# A minibinder against a CopG family ribbon-helix-helix protein

The starting design, a mostly helical minibinder of 81 residues, sat against a helix and a short strand of its target, a CopG family ribbon-helix-helix protein from Ferrovibrio sp. All structures here were predicted, and every verdict on binding was computed from them rather than measured.

Target sequence: MPKTSTITARIDPALDEAIGRIAESQGRSKSAIIAEALESYASYDIWLRARVQEGLDQANAGELIPHDEVMAKMEAILDAAEKRRGAA

Starting design: SSAAEIVERLSSPEVSAHAKKFARAIAVLLEAVRTGTAVPKSDAEDALEFLEELELDDARELRSALRSGDEDAVVRVFERQ

The two are predicted to dock like this:
């Protein structure tokens, strides 16, 4: 059996109520819900941080695009699409 | 939500396999907008490709949601794909 540990946190009463409702609806304990959520978060966060670092390493050999430039390109695409629809 | 959590939300069973291919690009862009940073060129290209494929109303909603950092709105757009 793997060893376990305990985490203690202060949370908003509204969040506590939400977790209780989820546990009740699934027939599970609040502890089980919390443990699953923490495991899921940690697994994805570690994986994503590694993937982001990998993308940053590749970008040192390539190009990064500022977010506002990407958003401006999206605006241009939408402007063009609206003109085509309006011309009809 | 972290970018990883955003990807998971954009890849729910309700979302088509085609749309799921763009989940990473949109999640990375959303995080970049929220943090004022930049995205790899490939993710930028994928995000723009996704926008071009959407019906106009969905594309408008996606652009607005990304600009404001509204994760829930991005999820709603994906759930319709």
């Amino acid at each position: 059996m793997p060893k376990t540990s305990t985490i203690t946190a202060r949370i908003d009463p509204a969040l506590d109520e939400a977790i209780g409702r989820i546990a009740e609806s699934q027939g599970r304990s609040k502890s089980a819900i919390i443990a699953e959520a923490l495991e899921s978060y940690a697994s994805y966060d570690i994986w994503l941080r590694a993937r982001v670092q990998e993308g940053l390493d590749q970008a040192n050999a390539g190009e990064l695009i500022p977010h506002d430039e990407v958003m401006a390109k999206m605006e241009a695409i939408l402007d063009a699409a609206e003109k085509r629809r309006g011309a009809a | 939500s972290s970018a990883a959590e955003i990807v998971e939300r954009l890849s729910s069973p309700e979302v088509s396999a085609h749309a799921k291919k763009f989940a990473r690009a949109i999640a990375v862009l959303l995080e970049a907008v929220r943090t004022g940073t930049a995205v790899p060129k490939s993710d930028a290209e994928d995000a723009l490709e996704f926008l071009e494929e959407l019906e106009l109303d969905d594309a408008r909603e996606l652009r607005s949601a990304l600009r404001s950092g509204d994760e829930d709105a991005v999820v709603r757009v994906f759930e319709r794909q």

Binder T37, V39 and K41 paired backbone to backbone with target H67, I65 and E63. Binder L29, V33, A44, L48, L51 and L66 covered a nonpolar helical face formed by target V70, M71, M74 and I77, while binder R60 and R63 made salt bridges with target E82 and E75. Each step altered the current lead, the best design up to that point.

## The nonpolar face and the paired strand

Step 1 introduced L29F into binder helix 2, and the computed call was far worse. Leucine had rested against target V70, M71 and M74; with phenylalanine, the binder could not be placed reliably. The rigid ring was probably too large for this space.

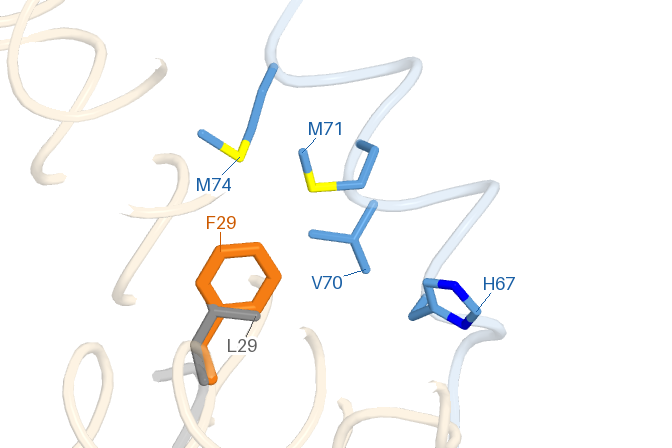
L29F beside target H67, V70, M71 and M74, with the old side chain gray, the new one orange and target residues blue. Throughout, dashed lines are the polar contacts of just the one model drawn; a bond that most other predictions lack is treated as absent in the text.

In the presence of A47K and E52M (step 2), predicted binding appeared greatly diminished. In binder helix 3, A47 had grazed target M74 and E52 had leaned on target I77. No dependable complex emerged. A lysine near the nonpolar face may have been costly, but the substitutions were not separated.

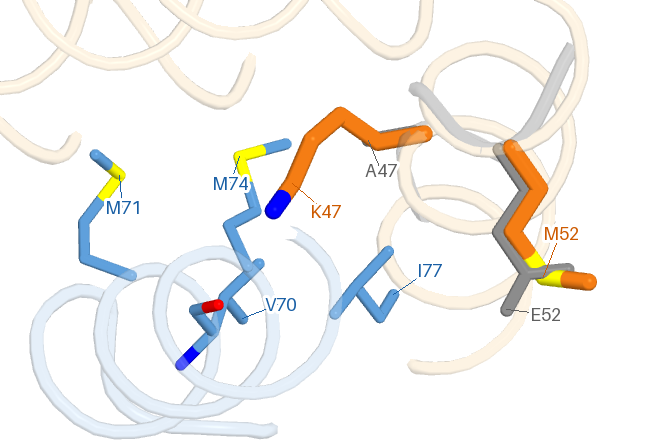
A47K and E52M, overlaid on the earlier pose, with target V70, M71, M74 and I77.

Following E5Y and A38L (step 3), modelled binding was essentially unaltered. Binder position 5 made no lasting contact in either form. On the binder strand, leucine extended alanine's contact with target L64 to I65 and P66, without evident benefit.

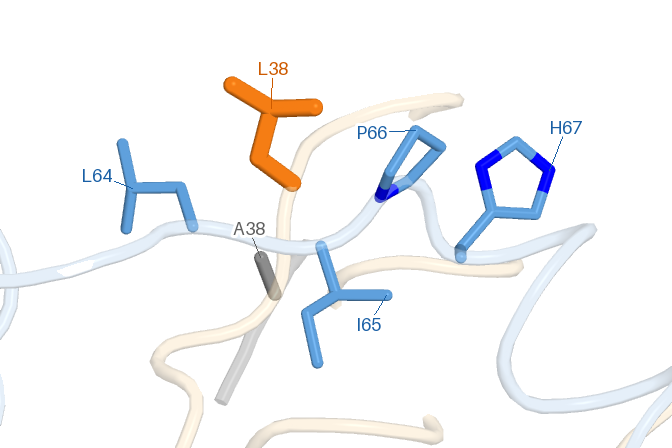
A38L beside target L64, I65, P66 and H67.

Step 4 combined A4S with A44M, and the prediction was far worse. Binder A4 had no stable partner, whereas A44, in helix 3, had nestled against target I65 and V70. The variant's placement was uncertain. Crowding by methionine seemed the likelier cause, although it was not tested alone.

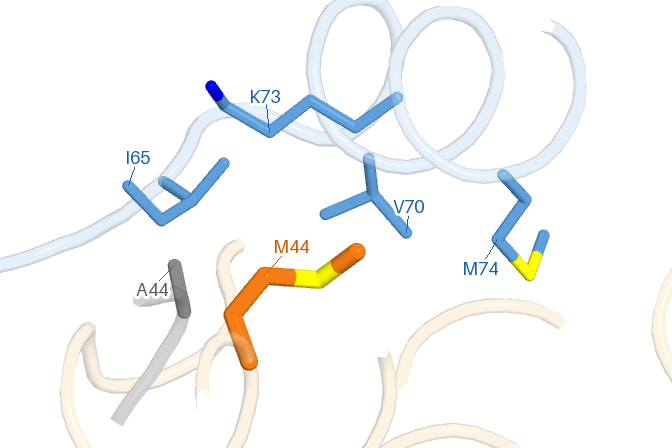
A44M beside target I65, V70, K73 and M74.

## Helix 1 and the borders of the face

With E5L present (step 5), predicted binding appeared unaffected. Like glutamate and tyrosine, leucine found no steady partner at this helix 1 position. The salt bridge from binder K41 to target E63 disappeared at no apparent cost.

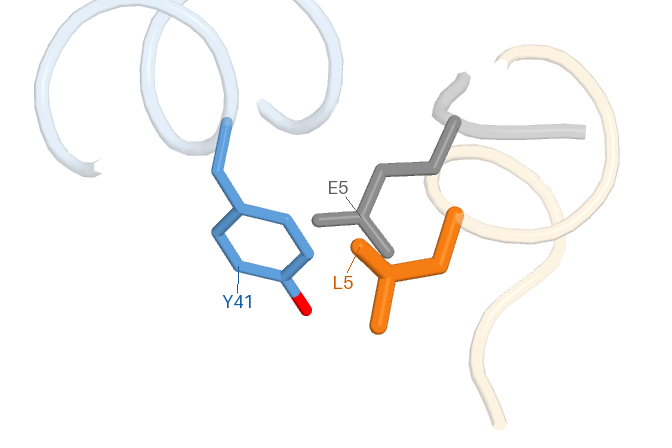
E5L with target Y41.

After L48V (step 6), computed binding was little changed. The binder's helix 3 leucine had reached target K73, M74 and I77, while the shorter valine reached only K73. New contacts elsewhere, including a hydrogen bond from binder S42 to target Q58, may have compensated.

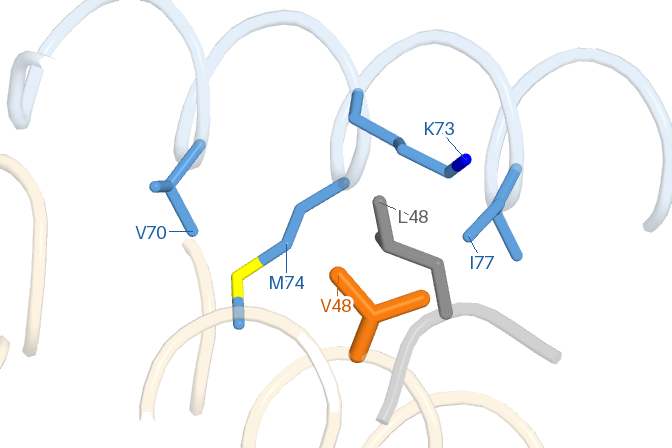
L48V beside target V70, K73, M74 and I77.

For V33L in binder helix 2 (step 7), the computed call was no real difference. Leucine kept valine's contact with target M71 and added H67, suggesting room for a slightly larger side chain but little reward.

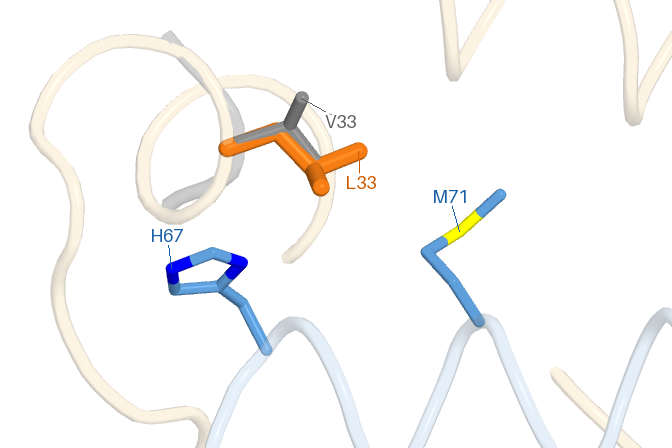
V33L with target H67 and M71, the old binder overlaid on the new pose.

In the presence of G36S and R67K (step 8), modelled binding appeared unaffected. Binder loop position 36 only brushed target H67 before and after. In helix 4, arginine had skimmed target M71, and lysine skimmed M71 and E75. Such marginal contacts probably mattered little.

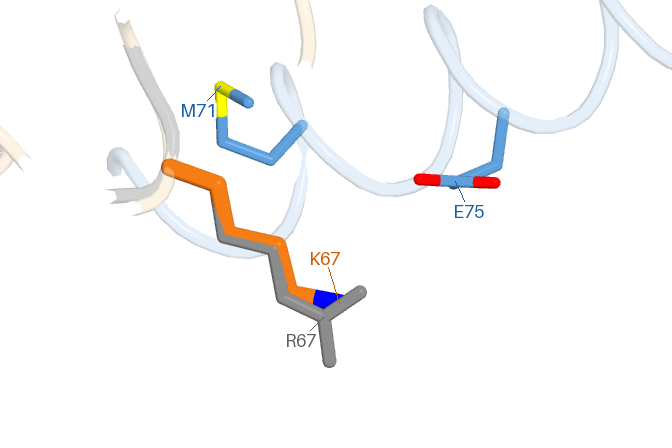
R67K with target M71 and E75, the old binder overlaid on the new pose.

Following S2T (step 9), predicted binding was about the same. Neither small polar side chain, close to the binder's amino terminus, engaged the target consistently.

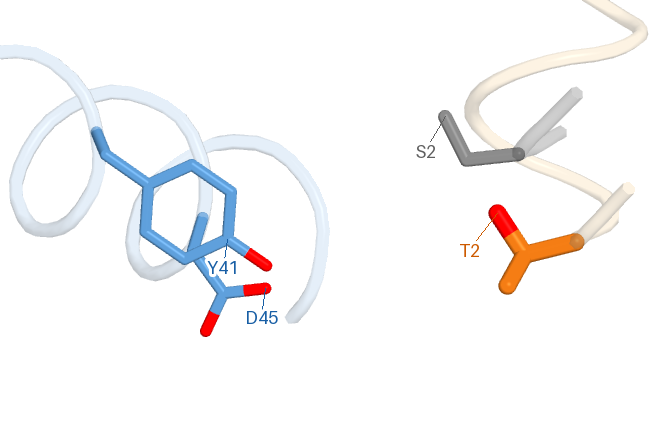
S2T with target Y41 and D45.

Step 10 paired E8R with A47P, and the computed call was far worse. Binder E8, in helix 1, had held no steady contact, and A47 had lain just within reach of target M74. No trustworthy arrangement was found. Proline lacks a backbone amide hydrogen and may have disrupted helix 3, though E8R could have contributed. The starting design remained the current lead.

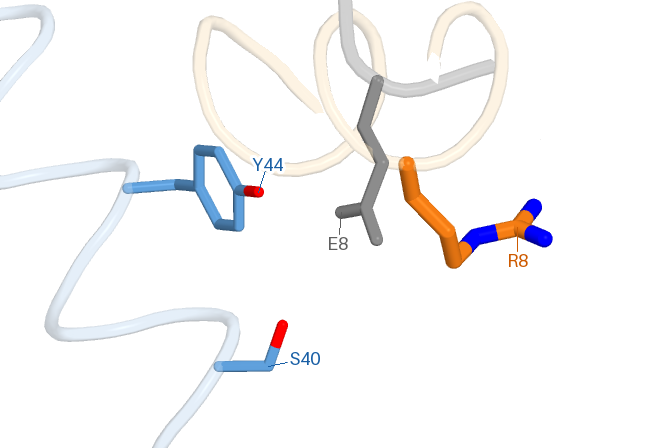
E8R, overlaid on the earlier pose, with target S40 and Y44.

## Charged side chains along the target helices

With E52S present (step 11), predicted binding appeared enhanced. The helix 3 glutamate had pressed against target I77, which serine scarcely reached. Elsewhere, binder S11 and K20 gained contacts with target Y44, while binder K41 lost its salt bridge to E63 and its packing on I65. Removing a charge beside a nonpolar residue may have helped, as may the new contacts. This variant became the current lead.

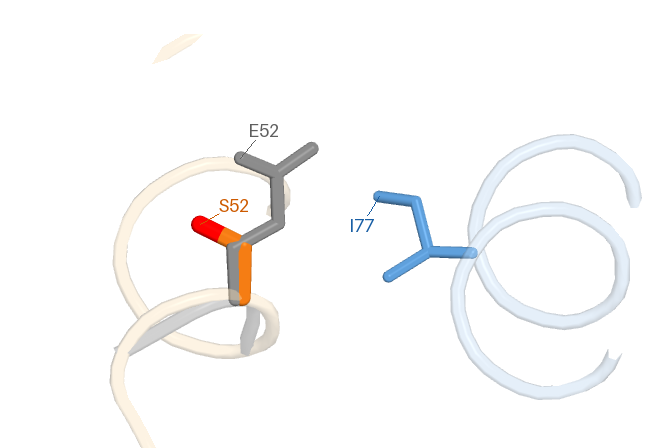
E52S with target I77, the old binder overlaid on the new pose.

Following R24L and R63L (step 12), modelled binding was enhanced. In binder helix 2, L24 kept arginine's contacts with target L48, R51 and V52 without placing a positive charge near R51. In helix 4, L63 gave up the salt bridge to target E75, retained packing on M71, E75 and L78, and added M74. Both leucines plausibly suited their largely nonpolar surroundings, but neither could be credited alone. Both were carried forward with E52S.

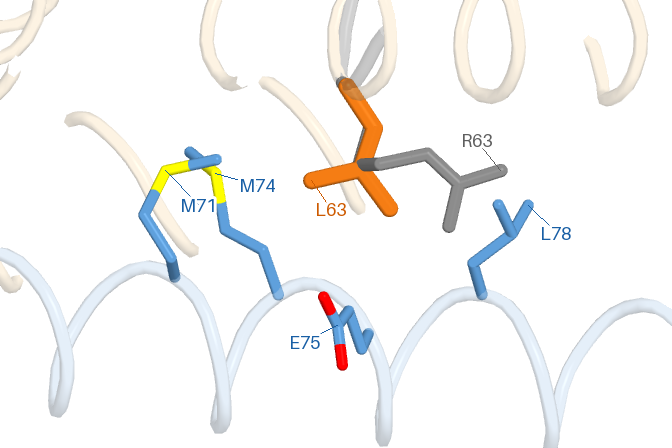
R63L beside target M71, M74, E75 and L78.

For L48I with R60E (step 13), the computed call was no real difference. Binder I48, like valine earlier, kept target K73 but lost M74 and I77. In helix 4, E60 still met target L78, but the salt bridge to E82 became a pairing of like charges. Solvent may have screened the repulsion; the contacts alone did not explain the tolerance.

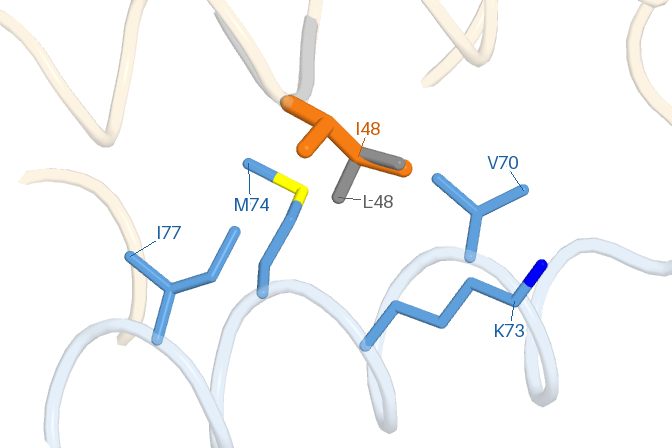
L48I beside target V70, K73, M74 and I77.

## Helix 4 and the surrounding contacts

In the presence of R67K alone (step 14), predicted binding appeared unaffected. In the current lead, binder R67 lay against target M71 and formed a salt bridge with E75. Lysine, also long and positive, preserved both interactions.

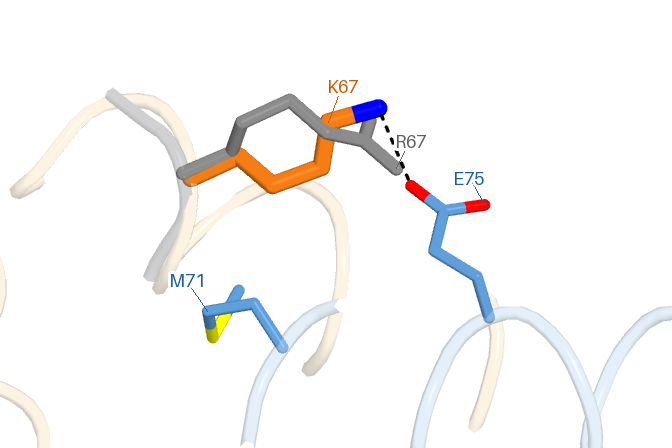
R67K beside target M71 and E75.

Following L48V and L63T (step 15), computed binding was essentially unaltered. Binder V48 again touched only target K73, while T63 kept target E75 and L78 but lost M71 and M74. A large nonpolar side chain therefore seemed dispensable at both positions.

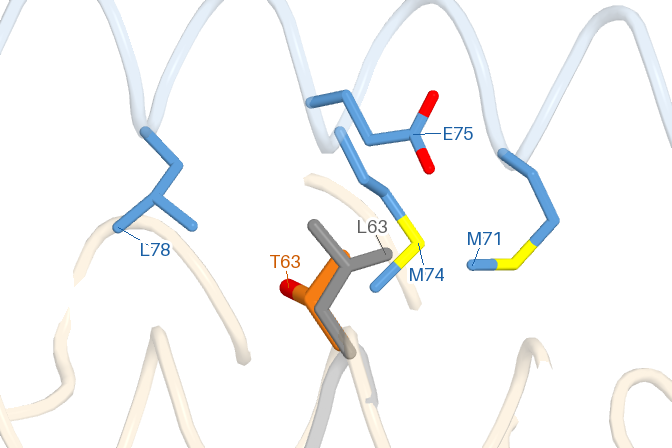
L63T beside target M71, M74, E75 and L78.

Step 16 introduced L56A into binder helix 4, and the prediction was about the same. Leucine had lain along target E82 and R85, whereas alanine only grazed L78 and R85. New salt bridges from binder R60 to target E75 and D79 may have offset the loss.

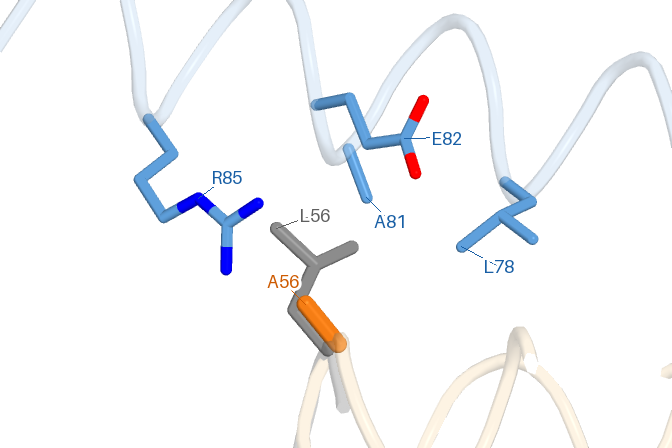
L56A beside target L78, A81, E82 and R85.

With V39I and R60Y present (step 17), modelled binding appeared unaffected. On the binder strand, I39 kept the backbone hydrogen bond to target I65 and reached V70, which binder A44 ceased to touch. Binder Y60 stayed on target L78 without the salt bridge to E82, again suggesting that this charge pair contributed little.

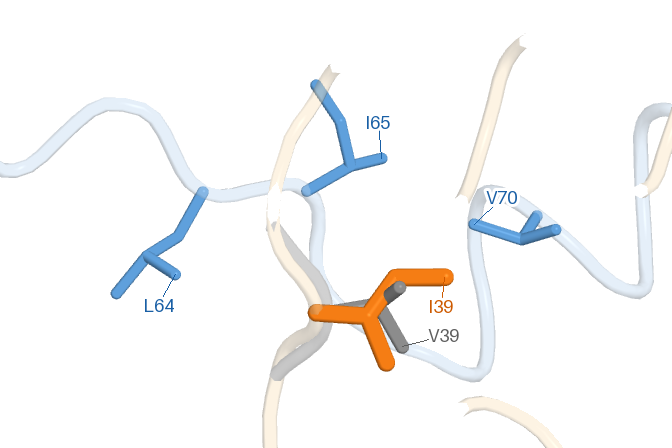
V39I beside target L64, I65 and V70.

## The whole interface

The best design was that of step 12, carrying R24L, E52S and R63L. Its predicted binding was far better than that of the starting design, and its interface was modelled with confidence.

Final design: SSAAEIVERLSSPEVSAHAKKFALAIAVLLEAVRTGTAVPKSDAEDALEFLSELELDDARELLSALRSGDEDAVVRVFERQ

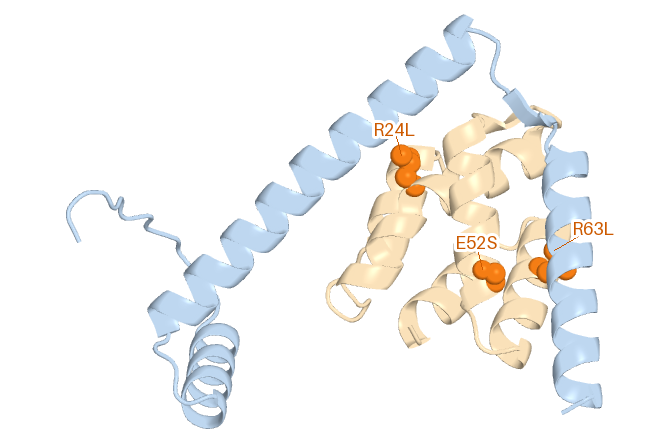
The final complex, with the target pale blue, the binder pale orange and the side chains changed by R24L, E52S and R63L as orange spheres.

The predictions favored a binder that paired its backbone at positions 37, 39 and 41 with target H67, I65 and E63, and covered the face around target M71 and M74 with aliphatic side chains such as L29, V33, L51 and L66. They preferred serine to glutamate at binder position 52, and leucines to arginines at 24 and 63 taken together, although threonine also served at 63. Binder positions 48 and 56 tolerated trimming, while individual salt bridges and extra bulk on the strand seemed to add little.

The predictions argued against phenylalanine at binder position 29. On the less certain evidence of paired substitutions, they also favored keeping small alanines at binder positions 44 and 47, avoiding a long side chain at the former and lysine or proline at the latter.